Researcher: The surface this nanobody covers is a patch of helices and loops, one of them rich in glycine, on a DUF6966 domain-containing protein from Microbacterium hydrothermale.

Target: MVTRPDEAARNRGAFVTVARSLAQFLRDHDEKRWSGSIATLAERAEAAGDGDDIRQVASQTLRLFGGMGSLNDVMLPVDGSYPREVNARLDALTSELYTAAHALIPSR

Starting nanobody: QVQLQESGGGLVQAGGSLRLSCAASGNTFIIKSMGWYRQAPGKEREFVAAIFNFIPPEYADSVKGRFTISRDNAKNTVYLQMNSLKPEDTAVYYCASGYDGYWGQGTQVTVSS

How do they meet?

Modeller: CDR1 and CDR3 lie near target Met75 and Tyr82, while CDR2 covers target Phe65, Tyr98 and the glycine-rich loop. Numbering is sequential along each chain, not an antibody scheme. All structures and binding outcomes here are computed, not measured.

Researcher: The first variant changes binder Phe52 to Val and Ile55 to Glu. Phe52 rests on target Gly67, and Ile55 on target Phe65 and Tyr98. What happens?

Modeller: It is a far poorer predicted binder than the start, with no reliable pose. Shrinking a ring and putting a charge beside aromatic residues could both weaken hydrophobic packing.

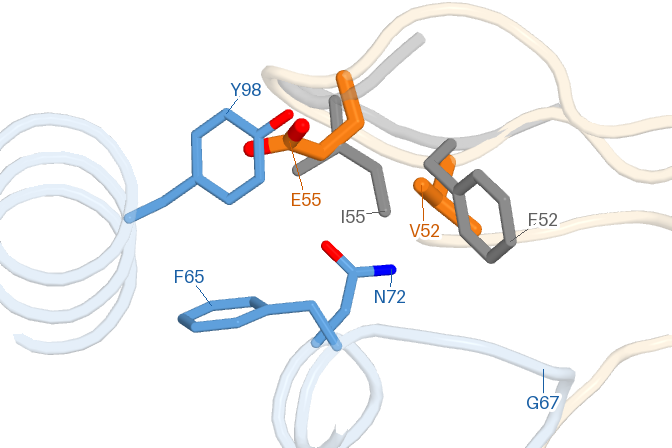
Binder Phe52 to Val and Ile55 to Glu, overlaid on the earlier pose, with old side chains gray, new ones orange, and target Phe65, Gly67 and Tyr98 blue. In every panel, a dashed line is a polar contact in that particular model; the description keeps to bonds found in a majority of the models.

Researcher: What about Ile55 to Ser with Ser33 to Thr? Binder Ser33 hydrogen-bonds to target Asp73 through both backbone and side chain.

Modeller: That is expected to hurt badly, and the nanobody's placement becomes uncertain. Serine offers little nonpolar surface, and threonine's extra methyl may disturb those bonds.

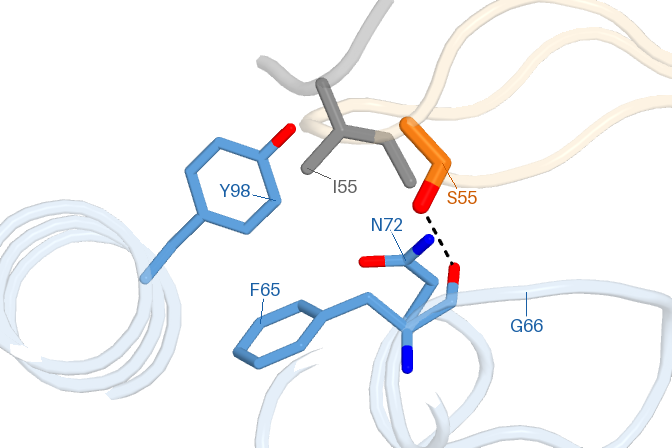
Binder Ile55 to Ser near target Phe65, Gly66 and Tyr98.

Researcher: And Ala50 to Leu with Phe52 to Ser, where the originals touch target Met68 and Gly67 respectively?

Modeller: The pair is predicted to impair binding. No dependable pose emerges, but leucine might crowd the loop, while serine cannot cover it as a flat ring does.

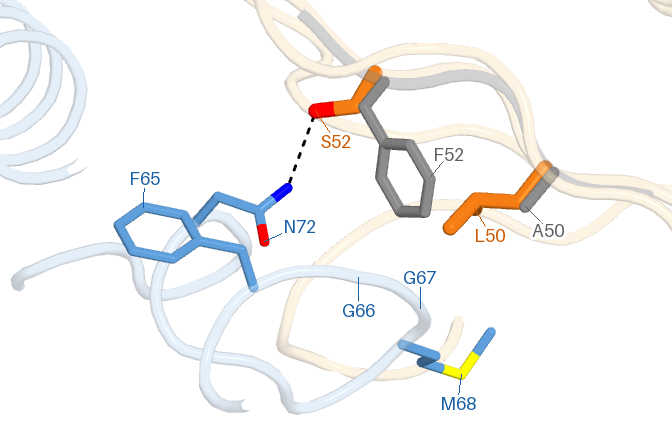
Binder Ala50 to Leu and Phe52 to Ser beside target Gly67 and Met68.

Researcher: Binder Phe29 lies against target Tyr82 and Arg84. How does Phe29 to Leu fare with Ser33 to Glu?

Modeller: It is predicted to be very harmful, leaving no trustworthy contacts. Target Asp73 plausibly repels the glutamate, though losing the ring may also matter.

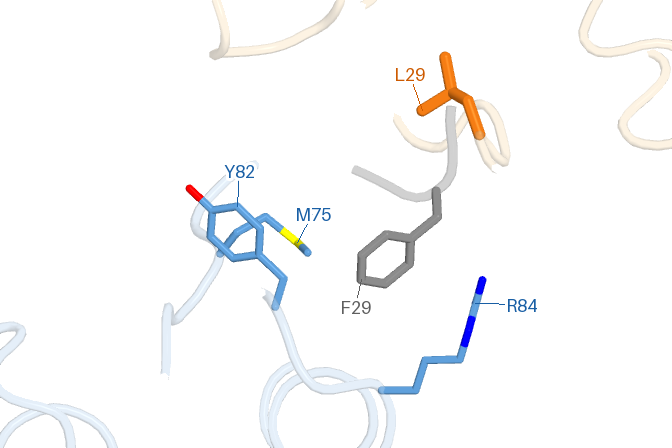
Binder Phe29 to Leu, overlaid on the earlier pose, near target Tyr82 and Arg84.

Researcher: What of Phe29 to Tyr with Asn53 to Arg? Binder Asn53 only grazes target Asn72 and Asp91.

Modeller: This is a better predicted binder and becomes the running best, so both substitutions carry forward. Tyr29 touches target Arg84 and Asn87 and hydrogen-bonds to Asp91. Arg53 forms a salt bridge with that aspartate and hydrogen-bonds to target Asn72, Thr94 and Ser95. The added polar bonds probably outweigh packing lost by binder Ile30, although neither substitution can be credited alone.

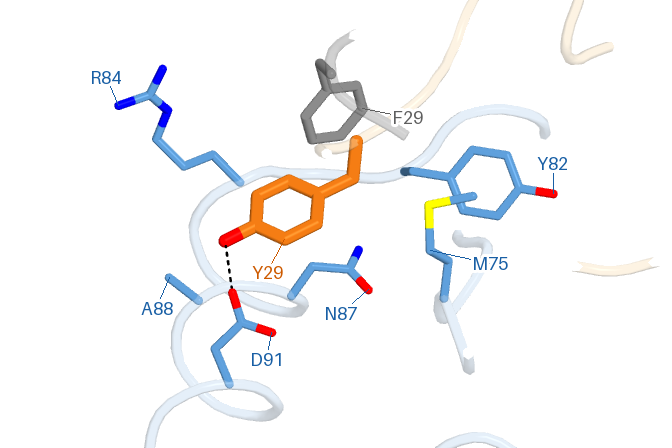
Binder Phe29 to Tyr with target Arg84, Asn87 and Asp91.

Researcher: In CDR3, Ser97 brushes target Met68, and Gly98 shares a backbone hydrogen bond with target Gly69. What do Ser97 to Gly and Gly98 to Lys do?

Modeller: They are predicted to impair binding severely against the running best, and the pose is unresolved. Backbones this close may leave no room for a long side chain.

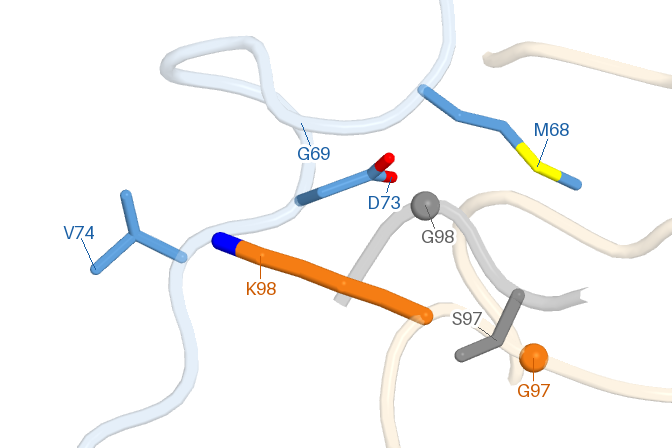
Binder Ser97 to Gly and Gly98 to Lys near target Met68, Gly69 and Asp73.

Researcher: Take Phe54 to Gln with Ala96 to Phe. Phe54 contacts target Phe65, Asn72 and Tyr98, while Ala96 scarcely reaches target Met68.

Modeller: That variant is a much poorer predicted binder. Gln54 still meets both target rings and hydrogen-bonds to Ser95, and Phe96 rests on target Met68. The contacts don't explain so large a drop, though glutamine may suit the aromatic patch poorly.

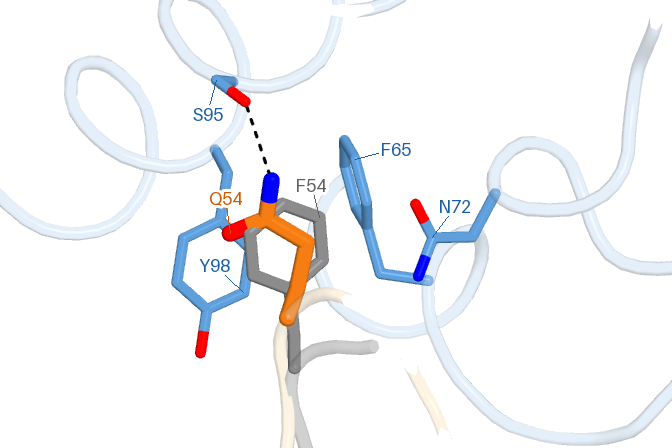
Binder Phe54 to Gln among target Phe65, Ser95 and Tyr98.

Researcher: How about Asn27 to Ile and Thr28 to Ile? Asn27 sits against target Ser81, and Thr28 skims target Met75 and Tyr82.

Modeller: They are expected to hurt. Ile27 meets target Met75 and Ile28 just reaches target Arg84, but binder Tyr29 loses its hold on target Asn87 and Asp91, suggesting that CDR1 shifts.

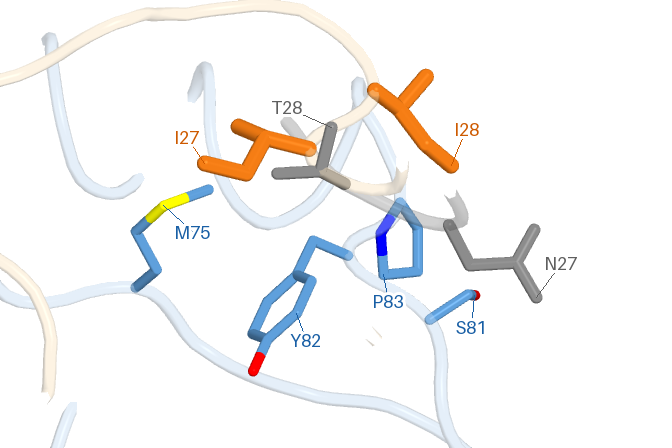
Binder Asn27 to Ile and Thr28 to Ile near target Met75 and Ser81, with the old binder overlaid on the new pose.

Researcher: Binder Phe52 now covers target Gly67 and Met68, and Arg53 pairs with target Asp91. What follows from Phe52 to Asp and Arg53 to Phe?

Modeller: A far poorer predicted binder, without a credible pose. Phenylalanine cannot reproduce arginine's polar bonds, and aspartate is probably costly to bury against the loop.

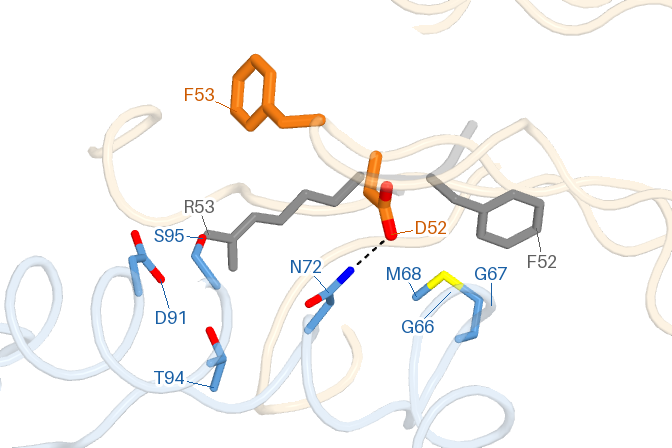
Binder Phe52 to Asp and Arg53 to Phe with target Gly67, Met68 and Asp91.

Researcher: And Tyr99 to Arg with Asp100 to Gly? Tyr99 touches target Asp73, Val74, Met75 and Tyr82, hydrogen-bonding to the last. Asp100 has no steady partner.

Modeller: These are predicted to be harmful. Arg99 hydrogen-bonds to target Tyr82 and the Met75 backbone but packs less widely. Gly100 makes no lasting contact and might loosen CDR3.

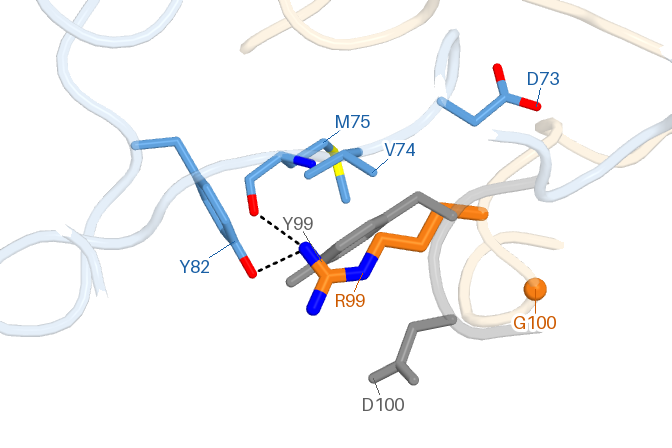
Binder Tyr99 to Arg and Asp100 to Gly near target Met75 and Tyr82.

Researcher: Consider Arg53 to Ser and Phe54 to Ile, at the salt bridge and the aromatic patch.

Modeller: That is expected to hurt. Ile54 contacts target Phe65, Thr94 and Tyr98, but Ser53 hardly reaches target Asn72. Losing arginine's network seems the likelier cause.

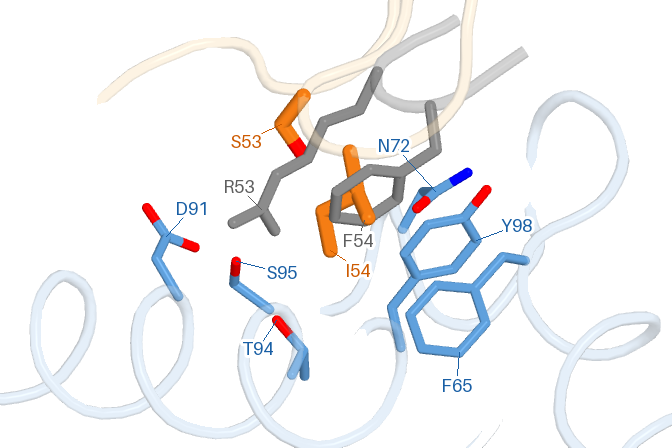
Binder Arg53 to Ser and Phe54 to Ile with target Phe65, Asp91 and Tyr98.

Researcher: What about Tyr29 to Arg and Tyr99 to Phe, given that these tyrosines hydrogen-bond to target Asp91 and Tyr82 respectively?

Modeller: The result is a poorer predicted binder. Arg29 merely brushes target Met75, while Phe99 stays against target Met75 and Tyr82 without the hydrogen bond. Lost packing at position 29 may be the larger cost.

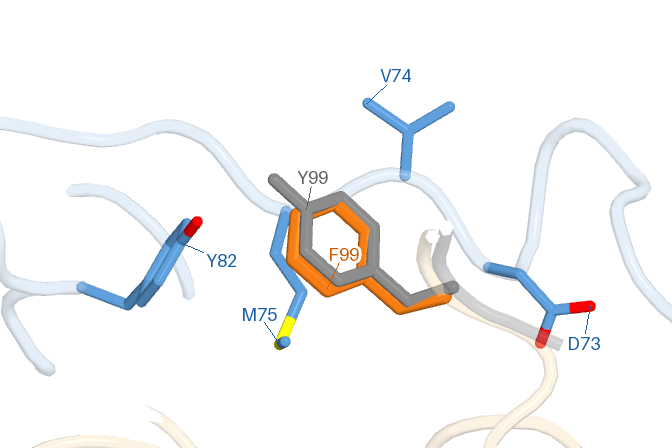
Binder Tyr99 to Phe beside target Met75 and Tyr82.

Researcher: In the running best, Phe54 touches target Phe65, Asn72 and Tyr98, and Ile55 touches target Gly66. How do Phe54 to Leu and Ile55 to Tyr compare?

Modeller: They are predicted to improve binding, and both join the running best. Leu54 nestles among target Phe65, Thr94, Ser95 and Tyr98, its backbone hydrogen-bonding to Asn72. Tyr55 spreads over target Leu62, Phe65 and Gly66. Together they probably cover the hydrophobic patch more fully, even as binder Tyr29 trades its bond to target Asp91 for one to the Tyr82 backbone.

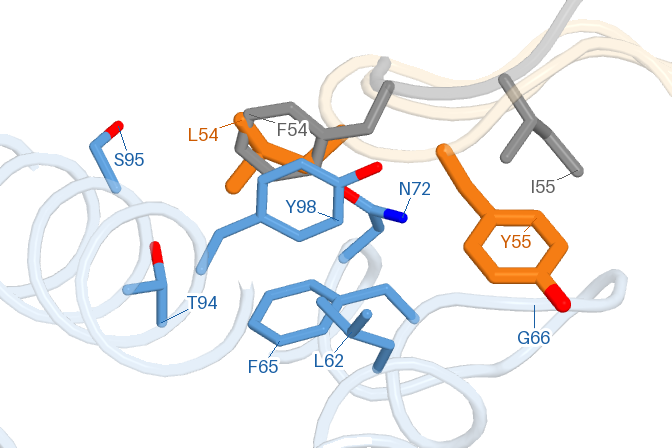
Binder Phe54 to Leu and Ile55 to Tyr with target Leu62, Phe65 and Tyr98.

Researcher: And Gly35 to Ala with Tyr99 to Asn? Gly35 grazes target Met68, and Tyr99 still lies on target Met75 and Tyr82.

Modeller: The pair is predicted to be about harmless, and the running best stays unchanged. Asn99 only skims target Asp73 and Met75, while Ala35 settles against target Met68. Either that gain offsets the loss, or Tyr99 matters less than its contacts suggest.

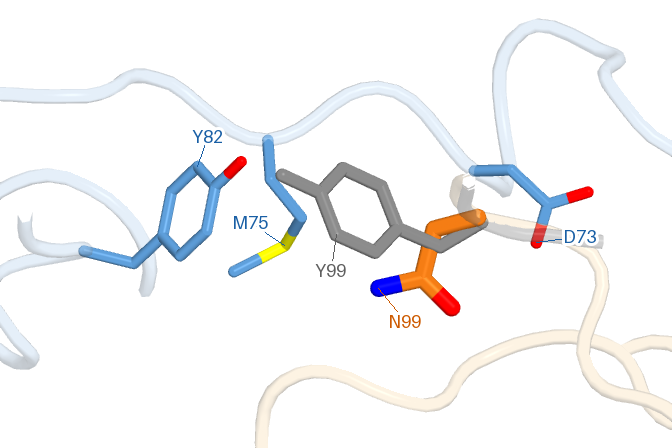
Binder Tyr99 to Asn near target Asp73, Met75 and Tyr82.

Researcher: What of Leu54 to Gln, on the aromatic patch, with Tyr99 to Glu, beside target Met75 and Tyr82?

Modeller: They are expected to hurt greatly. Gln54 leaves the rings to hydrogen-bond with target Thr94 and the Asp91 backbone, and Glu99 touches target Gly69. Those bonds apparently cannot replace hydrophobic packing, and target Asp73 may repel the glutamate.

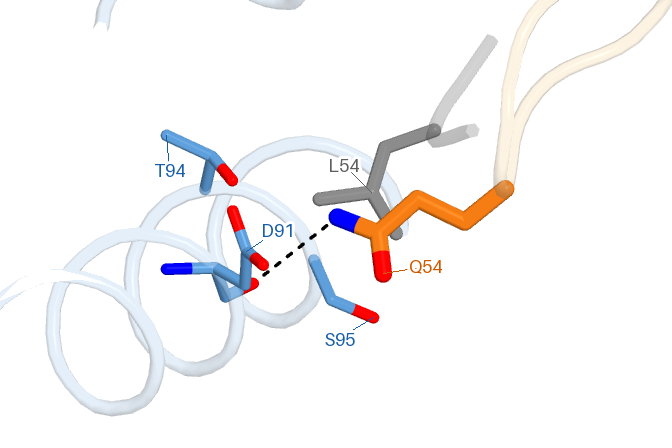
Binder Leu54 to Gln near target Asp91 and Thr94, with the old binder overlaid on the new pose.

Researcher: How about Leu54 to Pro with Gly98 to Leu? Leu54 has that backbone bond to target Asn72, and Gly98 lightly touches target Met68, Gly69 and Asp73.

Modeller: This is predicted to impair binding sharply, with no convincing pose. Proline lacks a backbone amide hydrogen and may distort CDR2, while leucine, like lysine, may be too bulky at position 98.

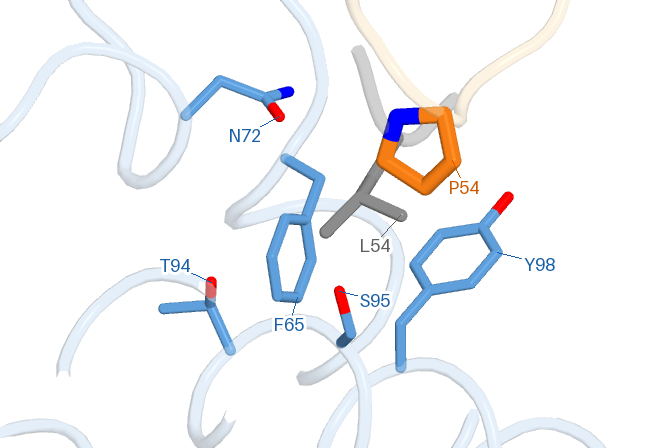
Binder Leu54 to Pro, overlaid on the earlier pose, near target Phe65, Asn72 and Tyr98.

Researcher: Which design is best overall?

Modeller: The one combining Phe29 to Tyr, Asn53 to Arg, Phe54 to Leu and Ile55 to Tyr. It is a far better predicted binder than the start, with a confidently modelled interface.

Final nanobody: QVQLQESGGGLVQAGGSLRLSCAASGNTYIIKSMGWYRQAPGKEREFVAAIFRLYPPEYADSVKGRFTISRDNAKNTVYLQMNSLKPEDTAVYYCASGYDGYWGQGTQVTVSS

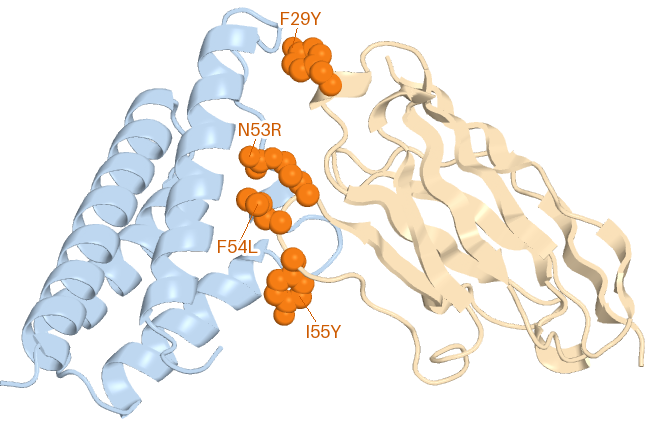
The final complex, with the target pale blue, the binder pale orange, and side chains that differ from the start as orange spheres.

Researcher: So what does this target want?

Modeller: The substitutions come in pairs, so individual preferences are inferences. In CDR2, the predictions favor a ring at 52 over target Gly67 and Met68, arginine at 53 reaching target Asp91, Thr94 and Ser95, and leucine at 54 with tyrosine at 55 around target Phe65. In CDR1, they favor tyrosine at 29 by target Tyr82 and Arg84, keeping Ser33 for target Asp73 and the unvaried Lys32 for target Asp91. Binder Tyr99 covers target Met75 and Tyr82 but may be replaceable. The predictions disfavor bulk at 98, glutamine or proline at 54, small polar residues at 52 or 55, and acidic side chains at 33, 52, 55 or 99.